An arginine in a helix of the target, a DUF721 domain-containing protein from an Acidobacteriota bacterium, offered a positive charge to the starting antibody Fv. The structures here were modelled, so every binding effect is a prediction rather than a measurement.

Target: MEPLSGVLFSLYRGSPQYGDWVVASLGAAWPGIVGERLAAECRPIRFRQSELVIAARDLGWAEALRGMKPRLLEKLRAATAGAVADLSVVVGGAGGGVP

Starting Fv: VH: EVQLVESGAEVVKPGASVKMSCKASGYTFTDYYIHWIKQTPGQGLEWIGAIYPGTGTTSYTQKFKVKATLTSDKSSSTAYMQLSSLTSEDSAVYFCARFYEYTSVDSSYWGQGTSVTVSS VL: DIVMTQSPASLTVSLGQRATISCRASKSLLDQFVDYIHWYQQRPGQPPKLLIYLEELLQSGVPARFNGSGSGTDFTLNIHPVEEEDAATYYCQHDDDSSVTFGSGTKLEIK

This is the structural model for those sequences.
Amino acid sequence: MEPLSGVLFSLYRGSPQYGDWVVASLGAAWPGIVGERLAAECRPIRFRQSELVIAARDLGWAEALRGMKPRLLEKLRAATAGAVADLSVVVGGAGGGVP
Amino acid sequence: EVQLVESGAEVVKPGASVKMSCKASGYTFTDYYIHWIKQTPGQGLEWIGAIYPGTGTTSYTQKFKVKATLTSDKSSSTAYMQLSSLTSEDSAVYFCARFYEYTSVDSSYWGQGTSVTVSS
Amino acid sequence: DIVMTQSPASLTVSLGQRATISCRASKSLLDQFVDYIHWYQQRPGQPPKLLIYLEELLQSGVPARFNGSGSGTDFTLNIHPVEEEDAATYYCQHDDDSSVTFGSGTKLEIK
Repeated sequence: MEPLSGVLFSLYRGSPQYGDWVVASLGAAWPGIVGERLAAECRPIRFRQSELVIAARDLGWAEALRGMKPRLLEKLRAATAGAVADLSVVVGGAGGGVP
Repeated sequence: EVQLVESGAEVVKPGASVKMSCKASGYTFTDYYIHWIKQTPGQGLEWIGAIYPGTGTTSYTQKFKVKATLTSDKSSSTAYMQLSSLTSEDSAVYFCARFYEYTSVDSSYWGQGTSVTVSS
Repeated sequence: DIVMTQSPASLTVSLGQRATISCRASKSLLDQFVDYIHWYQQRPGQPPKLLIYLEELLQSGVPARFNGSGSGTDFTLNIHPVEEEDAATYYCQHDDDSSVTFGSGTKLEIK
């Protein structure tokens, strides 16, 4: 799978569905960004006002992600050409996984 | 409070077998791997293998596949390791441990160690 | 199979100074973003205790004078300032889906 194009994050900015597009795009590329082990334990679920919300399956993974926030933000900022400027982590997610 | 309590020290003869225990409390025994680690003064820590009590699934380092057998008893929340065909090289302290598994914010938990001395 | 080599095997550090312990892996431990390496402390007569996980994260209750750094194959544990209770042996450890590997160990003595 090809990496995300940062140019597309600039092109779609301002669209009413931009947040949903960002989540879908990062979700598709997630293993290439965070690695296969971590991608199995968390996923992007919301994007609003430059903040990405990541759902972690477990409390331990949520705490680890929060502890790695500066490095994770730098990687997401690079992958999205600056569209992602902040992140937060919650435990649980969509209906098929960990609460 | 999570605790792992191991069985007492063993003095055994070469060629014999020994079976040690690791009783878990303070958590759901079937939800976490129990790891076994050998420690000798000259070799530090060596991972022997692990068992997942929920399924009985085991994994071993190649060096220990013949030497060690891991089992567990869900009803007593106890994991066991049997060492066979003992030699002086098997004299060590053996730990059971529940490692940090990312599923919780808990620390790692280790038993106090079982000393095995193989003496002729 | 991954081999984890620590250096030095032992060191003696004056109280209040910096102790630096290195761990080298025979292949990269990095999975795109996360280095799956952890650090343990073992005081004499006690079982090992987790200090640092995922290369840089302090385990709850571990003082901030412990610091993990590095990436890929070369990792460092720093202790600064060194206190008397830090006299112990330190191990790096890697895990993957099928195995666990410990480093060779580094004994720290305080003078």

Residues were numbered sequentially along each chain. That arginine, target Arg37, met light-chain CDR-L1 and CDR-L3, while CDR-L2 lay along the target helix bearing Met68 and Arg71, and heavy-chain CDR-H3 reached target Trp61. Each mutant was compared with the reference, the best design so far.

## Mutant 1

With light-chain p.Tyr36Thr and p.Leu57Trp, the Fv was a far weaker predicted binder. Tyr36 had rested against target Arg37, and Leu57 against target Ala64, Gly67 and Met68. The mutant could not be placed reliably; threonine may have been too short, or tryptophan too bulky for the helix face.

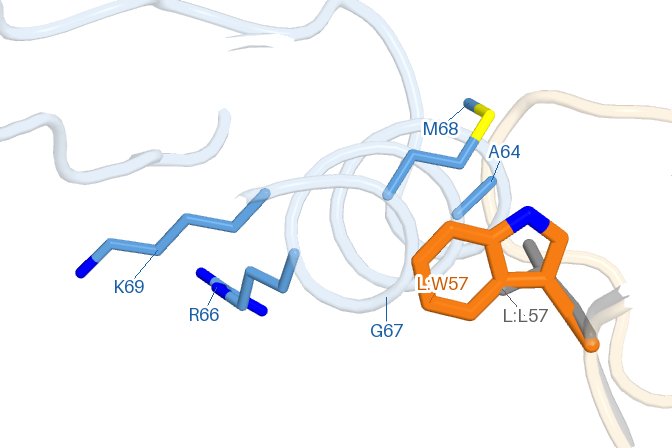
Light-chain p.Leu57Trp overlaid on the reference pose near target Ala64, Gly67 and Met68, with the old side chain gray, the new one orange and target residues blue. These views use one predicted model apiece and draw its polar contacts as dashes; the text counts only contacts that most of the models share.

## Mutant 2

Heavy-chain p.Thr103Ile with light-chain p.Asp31Asn was predicted to weaken binding sharply. The pose changed: position 103 left target Asp58 for Cys42, Arg43 and Ala55 to Arg57. Asp31 had touched target Gly35 and hydrogen-bonded to the backbone of Glu36 and Arg37, whereas Asn31 held no stable contact. A carboxylate probably suited these backbone amides better than a neutral side chain.

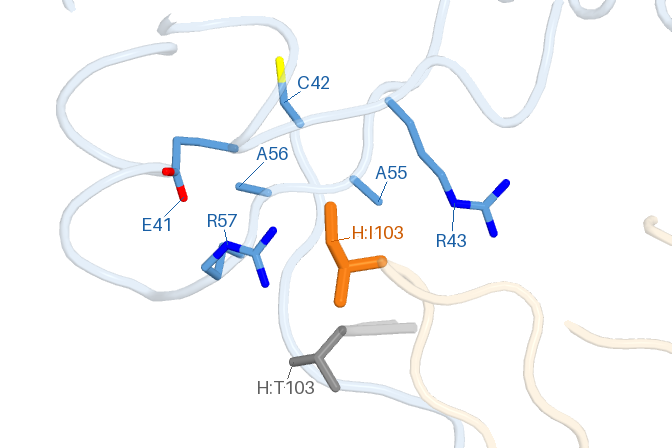
Heavy-chain p.Thr103Ile near target Cys42, Arg43 and Arg57, with the old binder overlaid on the new pose.

## Mutant 3

Where heavy-chain p.Thr103Val and light-chain p.Asp95Gln were made, predicted affinity fell steeply. No dependable pose emerged. Thr103 had touched target Asp58, and Asp95 had held target Arg37 through a salt bridge and a backbone hydrogen bond. Uncharged glutamine could not form that bridge, a plausible cause.

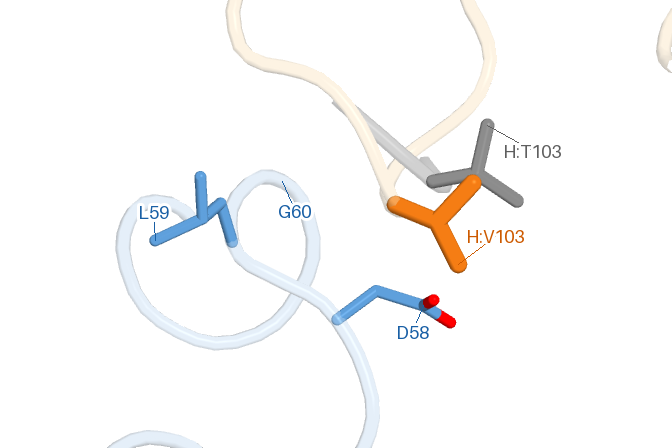
Heavy-chain p.Thr103Val overlaid on the reference pose near target Asp58 and Leu59.

## Mutant 4

The light-chain pair p.Asp31Ile and p.Leu54Val was classed as strongly affinity-lowering in the models, and its position stayed uncertain. Isoleucine's side chain could not accept Asp31's hydrogen bonds, and valine shortened a residue that had reached target Trp61.

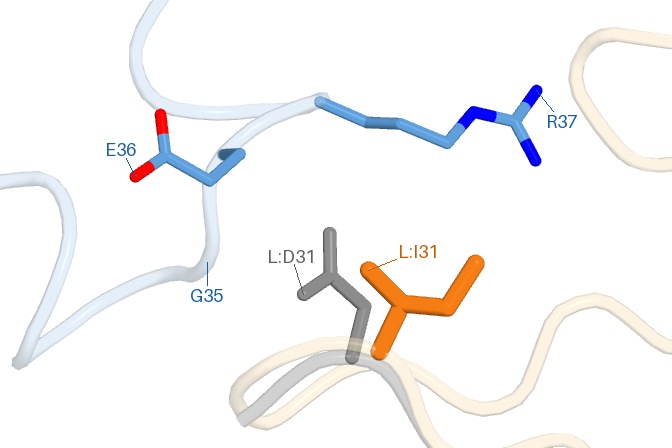
Light-chain p.Asp31Ile overlaid on the reference pose near target Gly35, Glu36 and Arg37.

## Mutant 5

With heavy-chain p.Tyr102Trp and light-chain p.Phe33Ile, the Fv was a roughly equal predicted binder, and the reference stayed. Phe33 had nestled among target Val34, Leu38, Met68, Arg71 and Leu72. Ile33 lost Met68 but reached Lys75 and kept the backbone hydrogen bond to Arg71, suggesting that a large aliphatic group could serve. Trp102 gave up tyrosine's contacts with target Gly60 and Trp61 and only grazed Arg37, while heavy-chain Val105 moved against the vacated residues.

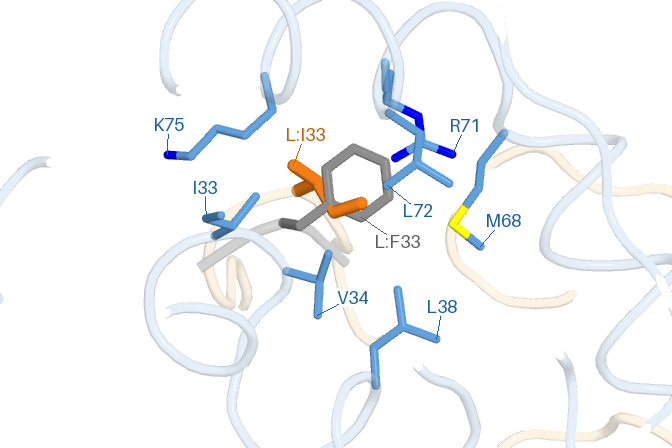
Light-chain p.Phe33Ile among target Val34, Leu38, Leu72 and Lys75.

## Mutant 6

Heavy-chain p.Tyr102Leu with light-chain p.Asp31Gly was predicted to weaken binding greatly, leaving no trustworthy pose. Since Tyr102's contacts had been dispensable in mutant 5, the likelier cause was the lost Asp31 carboxylate.

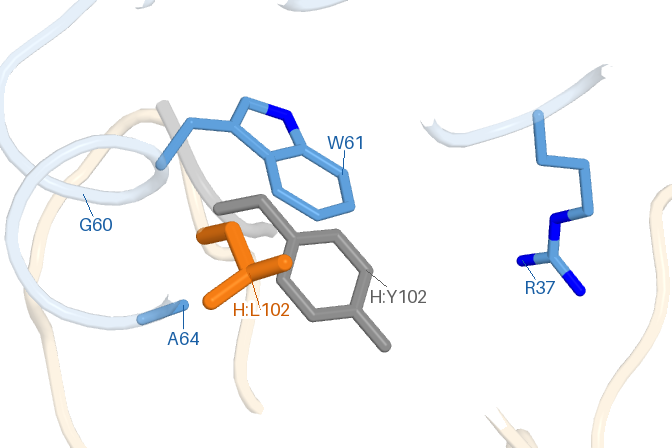
Heavy-chain p.Tyr102Leu near target Arg37, Gly60 and Trp61.

## Mutant 7

With light-chain p.Asp31Gly and p.Phe33Tyr, computed affinity dropped sharply, and the pose was unresolved. The Asp31 side chain was again missing, and tyrosine added a hydroxyl to a ring in largely nonpolar surroundings. Either could have been responsible.

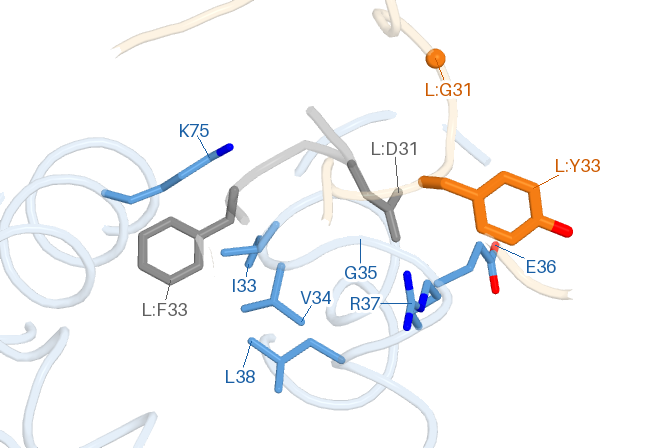
Light-chain p.Phe33Tyr and p.Asp31Gly overlaid on the reference pose near target Val34 to Leu38.

## Mutant 8

Heavy-chain p.Tyr102Pro with light-chain p.Phe33Pro was predicted to be strongly affinity-lowering. No reliable complex was obtained. Both original residues had made hydrogen bonds through their backbones, which proline, rigid and lacking an amide hydrogen, may have disturbed.

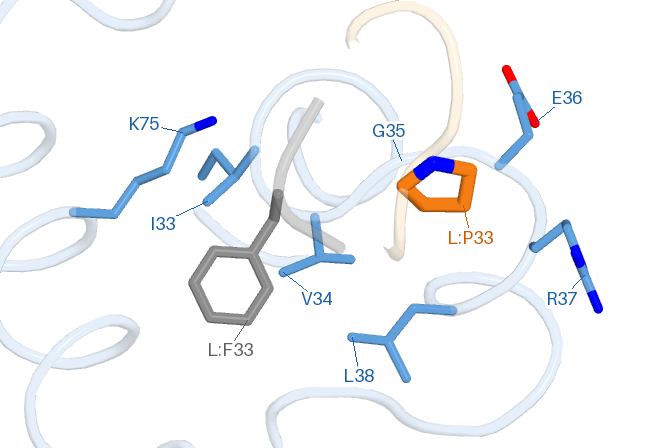
Light-chain p.Phe33Pro overlaid on the reference pose near target Val34, Leu38 and Lys75.

## Mutant 9

Heavy-chain p.Val105Phe and light-chain p.Asp95Trp gave a much weaker predicted binder, with no settled placement. Val105 had lain against target Leu59 and Glu63, where a ring may not have fitted, and tryptophan could not replace Asp95's salt bridge to target Arg37.

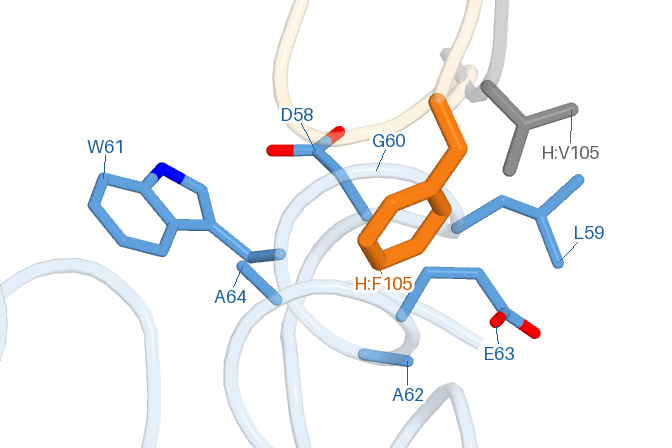
Heavy-chain p.Val105Phe overlaid on the reference pose near target Leu59, Trp61 and Glu63.

## Mutant 10

Light-chain p.Gln32Phe with p.Phe33Ile was predicted to weaken binding severely, and the pose was uncertain. Gln32 had touched target Gly35 and made a backbone hydrogen bond to target Lys75. Because Ile33 had been tolerated in mutant 5, suspicion fell on the bulky ring at position 32.

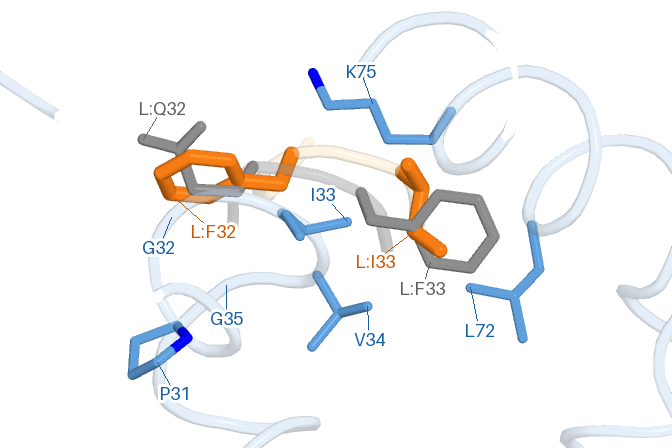
Light-chain p.Phe33Ile and p.Gln32Phe near target Val34, Gly35 and Lys75.

## Mutant 11

Where heavy-chain p.Tyr102Thr and light-chain p.Phe33Asp were made, modelled affinity fell far, without a credible pose. Aspartate would have put a charge among target Val34, Leu38 and Leu72, probably costing more than the loss of Tyr102's ring.

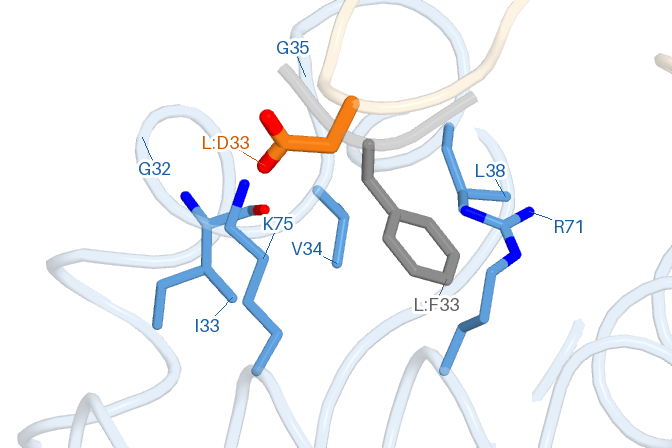
Light-chain p.Phe33Asp overlaid on the reference pose near target Val34, Leu38 and Arg71.

## Mutant 12

Heavy-chain p.Glu101Leu with light-chain p.Gln32Gly was predicted to be affinity-enhancing, and this mutant became the reference. Position 101 had no lasting target contact before or after. Gly32 only brushed target Ile33 to Gly35 and Lys75, but light-chain Phe33 gained Lys75 and light-chain Glu55 formed a salt bridge with target Arg71. Heavy-chain Tyr102 lost its backbone bond to target Gly60. Glycine may have let CDR-L1 settle better, although neither swap was tested alone.

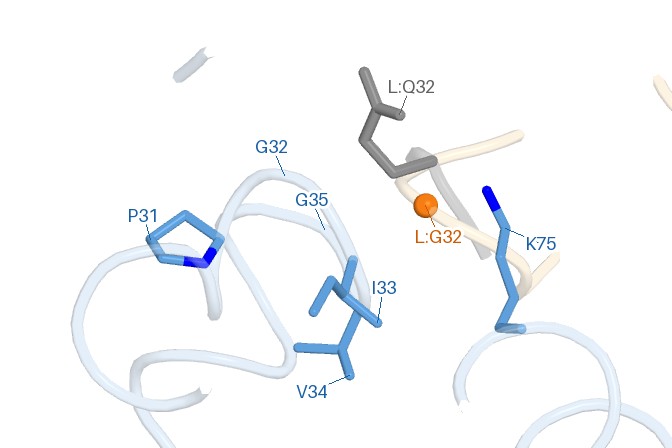
Light-chain p.Gln32Gly near target Ile33, Val34, Gly35 and Lys75.

## Mutant 13

With heavy-chain p.Tyr102Glu and light-chain p.Phe33Ile, the Fv was about as effective a predicted binder, and neither swap was kept. Glu102 lost tyrosine's contact with target Trp61 and its hydrogen bond to Arg37. Ile33 retained most of phenylalanine's partners and added backbone hydrogen bonds with target Val34 and Arg71, again suggesting that aromaticity was optional there.

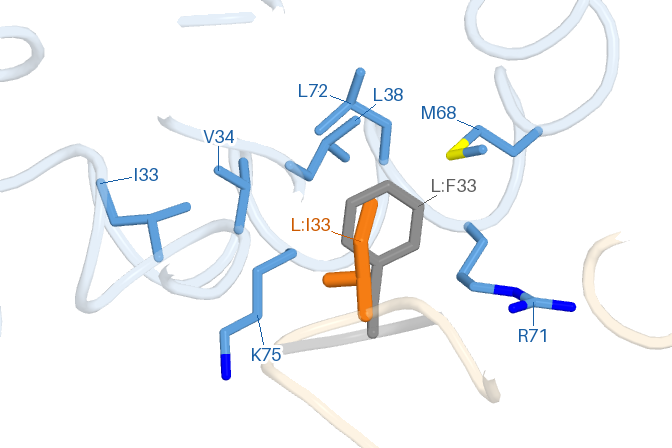
Light-chain p.Phe33Ile among target Val34, Leu38, Met68 and Leu72.

## Mutant 14

Heavy-chain p.Thr103Gly with light-chain p.Glu56Phe was predicted to strengthen binding, and both swaps entered the reference. Phe56 traded a salt bridge with target Arg71 for packing against Met68 and Arg71. The ring may have covered nonpolar surface while light-chain Glu55 satisfied the charge. Gly103, like threonine, only skimmed the target, while heavy-chain Val105 gained target Ala64 and light-chain Leu54 left Trp61. The swaps' contributions were not separable.

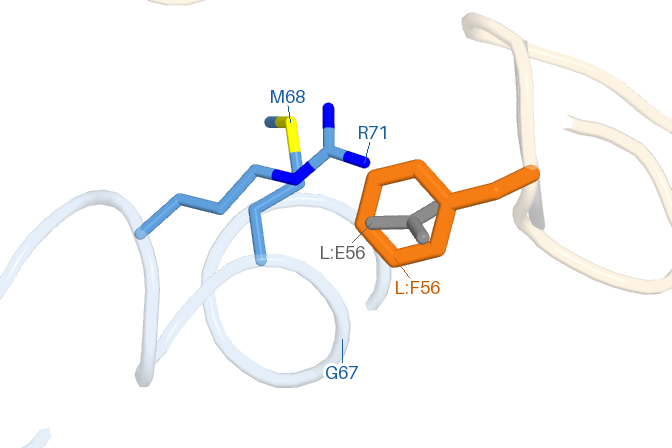
Light-chain p.Glu56Phe near target Gly67, Met68 and Arg71.

## Mutant 15

Where light-chain p.Phe33Val and p.Phe56Ser were made, predicted affinity slipped. Val33 kept target Val34 and Lys75 but no longer reached Leu38, Met68, Arg71 or Leu72. Ser56 lost Met68 and Arg71, and light-chain Leu54 shifted from Met68 to Trp61. Both new side chains were apparently too small to cover the hydrophobic patch.

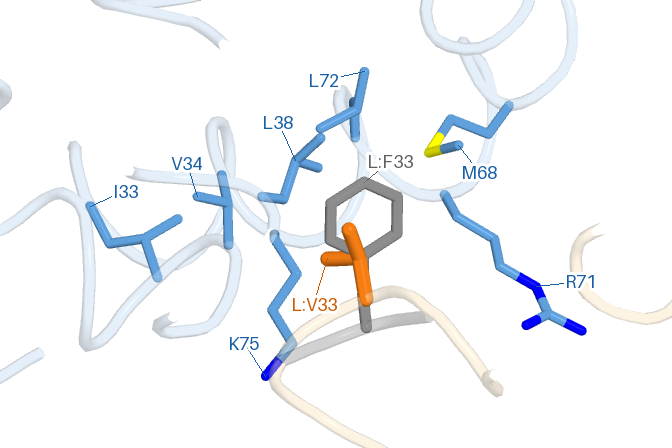
Light-chain p.Phe33Val near target Val34, Leu38, Leu72 and Lys75.

## Mutant 16

The light-chain pair p.Tyr36His and p.Phe56Trp was predicted to be strongly affinity-lowering. Yet His36 still lay against target Arg37, Trp56 added target Gly67 to Met68 and Arg71, and light-chain Asp97 gained a salt bridge to Arg37. The contacts did not explain the loss.

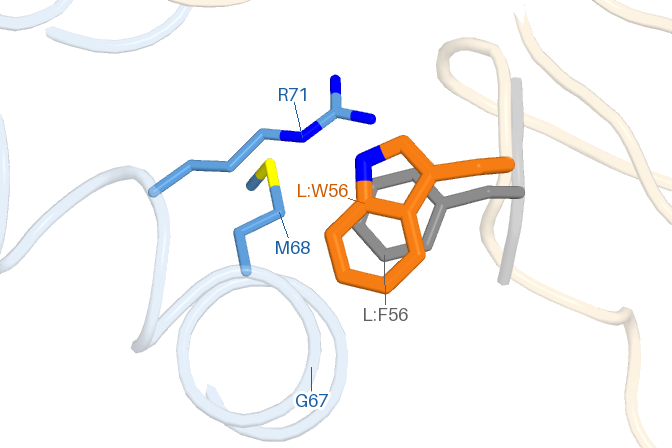
Light-chain p.Phe56Trp near target Gly67, Met68 and Arg71.

## Mutant 17

With light-chain p.Asp31Asn and p.Gly32Glu, the Fv was a far weaker predicted binder. Glu32 touched target Gly32 and made a backbone hydrogen bond to target Lys75, but Asn31 again lost aspartate's hold on target Gly35 to Arg37, the likelier cause.

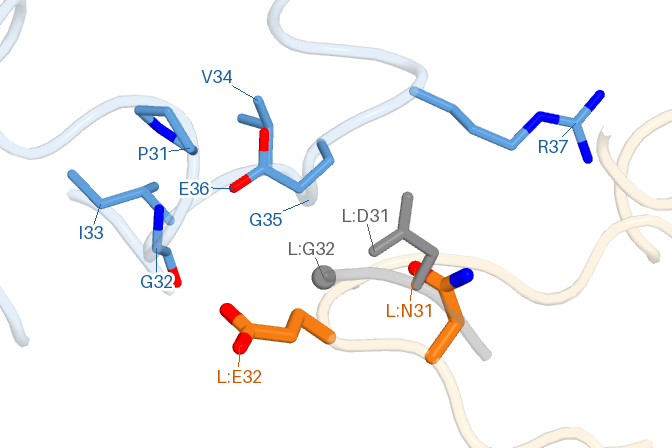
Light-chain p.Gly32Glu and p.Asp31Asn near target Gly32, Gly35, Glu36 and Arg37.

## The resulting design

Mutant 14 was the best overall, with a confidently modelled interface and far better predicted binding than the start. It carried heavy-chain p.Glu101Leu and p.Thr103Gly, and light-chain p.Gln32Gly and p.Glu56Phe.

Final Fv: VH: EVQLVESGAEVVKPGASVKMSCKASGYTFTDYYIHWIKQTPGQGLEWIGAIYPGTGTTSYTQKFKVKATLTSDKSSSTAYMQLSSLTSEDSAVYFCARFYLYGSVDSSYWGQGTSVTVSS VL: DIVMTQSPASLTVSLGQRATISCRASKSLLDGFVDYIHWYQQRPGQPPKLLIYLEFLLQSGVPARFNGSGSGTDFTLNIHPVEEEDAATYYCQHDDDSSVTFGSGTKLEIK

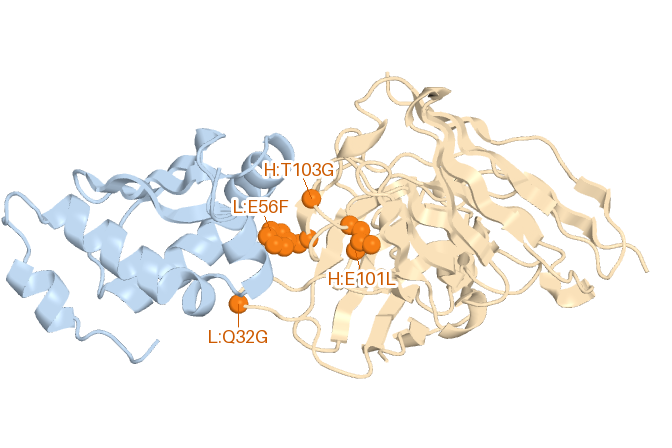
The whole final complex, with the target pale blue, the binder pale orange and side chains differing from the start as orange spheres.

## What the predictions favored

Around target Arg37, the predictions favored light-chain Asp31 against the backbone, Asp95 for the salt bridge and Tyr36 alongside. Every mutant replacing one of these fared far worse, though always with a second swap present.

The target patch of Val34, Leu38, Met68 and Leu72 favored a large hydrophobic residue at light-chain position 33, phenylalanine or isoleucine, with glycine preceding it in the best design. Along the target helix from Ala64 to Arg71, the favored arrangement combined nonpolar light-chain Leu54, Phe56 and Leu57 with Glu55 opposite Arg71. Heavy-chain Tyr100 and Val105 covered target Trp61, while heavy-chain position 102 accepted tryptophan or glutamate alongside light-chain Ile33.

Within the limits of paired swaps, the predictions argued against neutralizing either aspartate, placing small, polar or proline residues at light-chain position 33, and adding bulk at light-chain positions 32, 56 and 57 or heavy-chain position 105.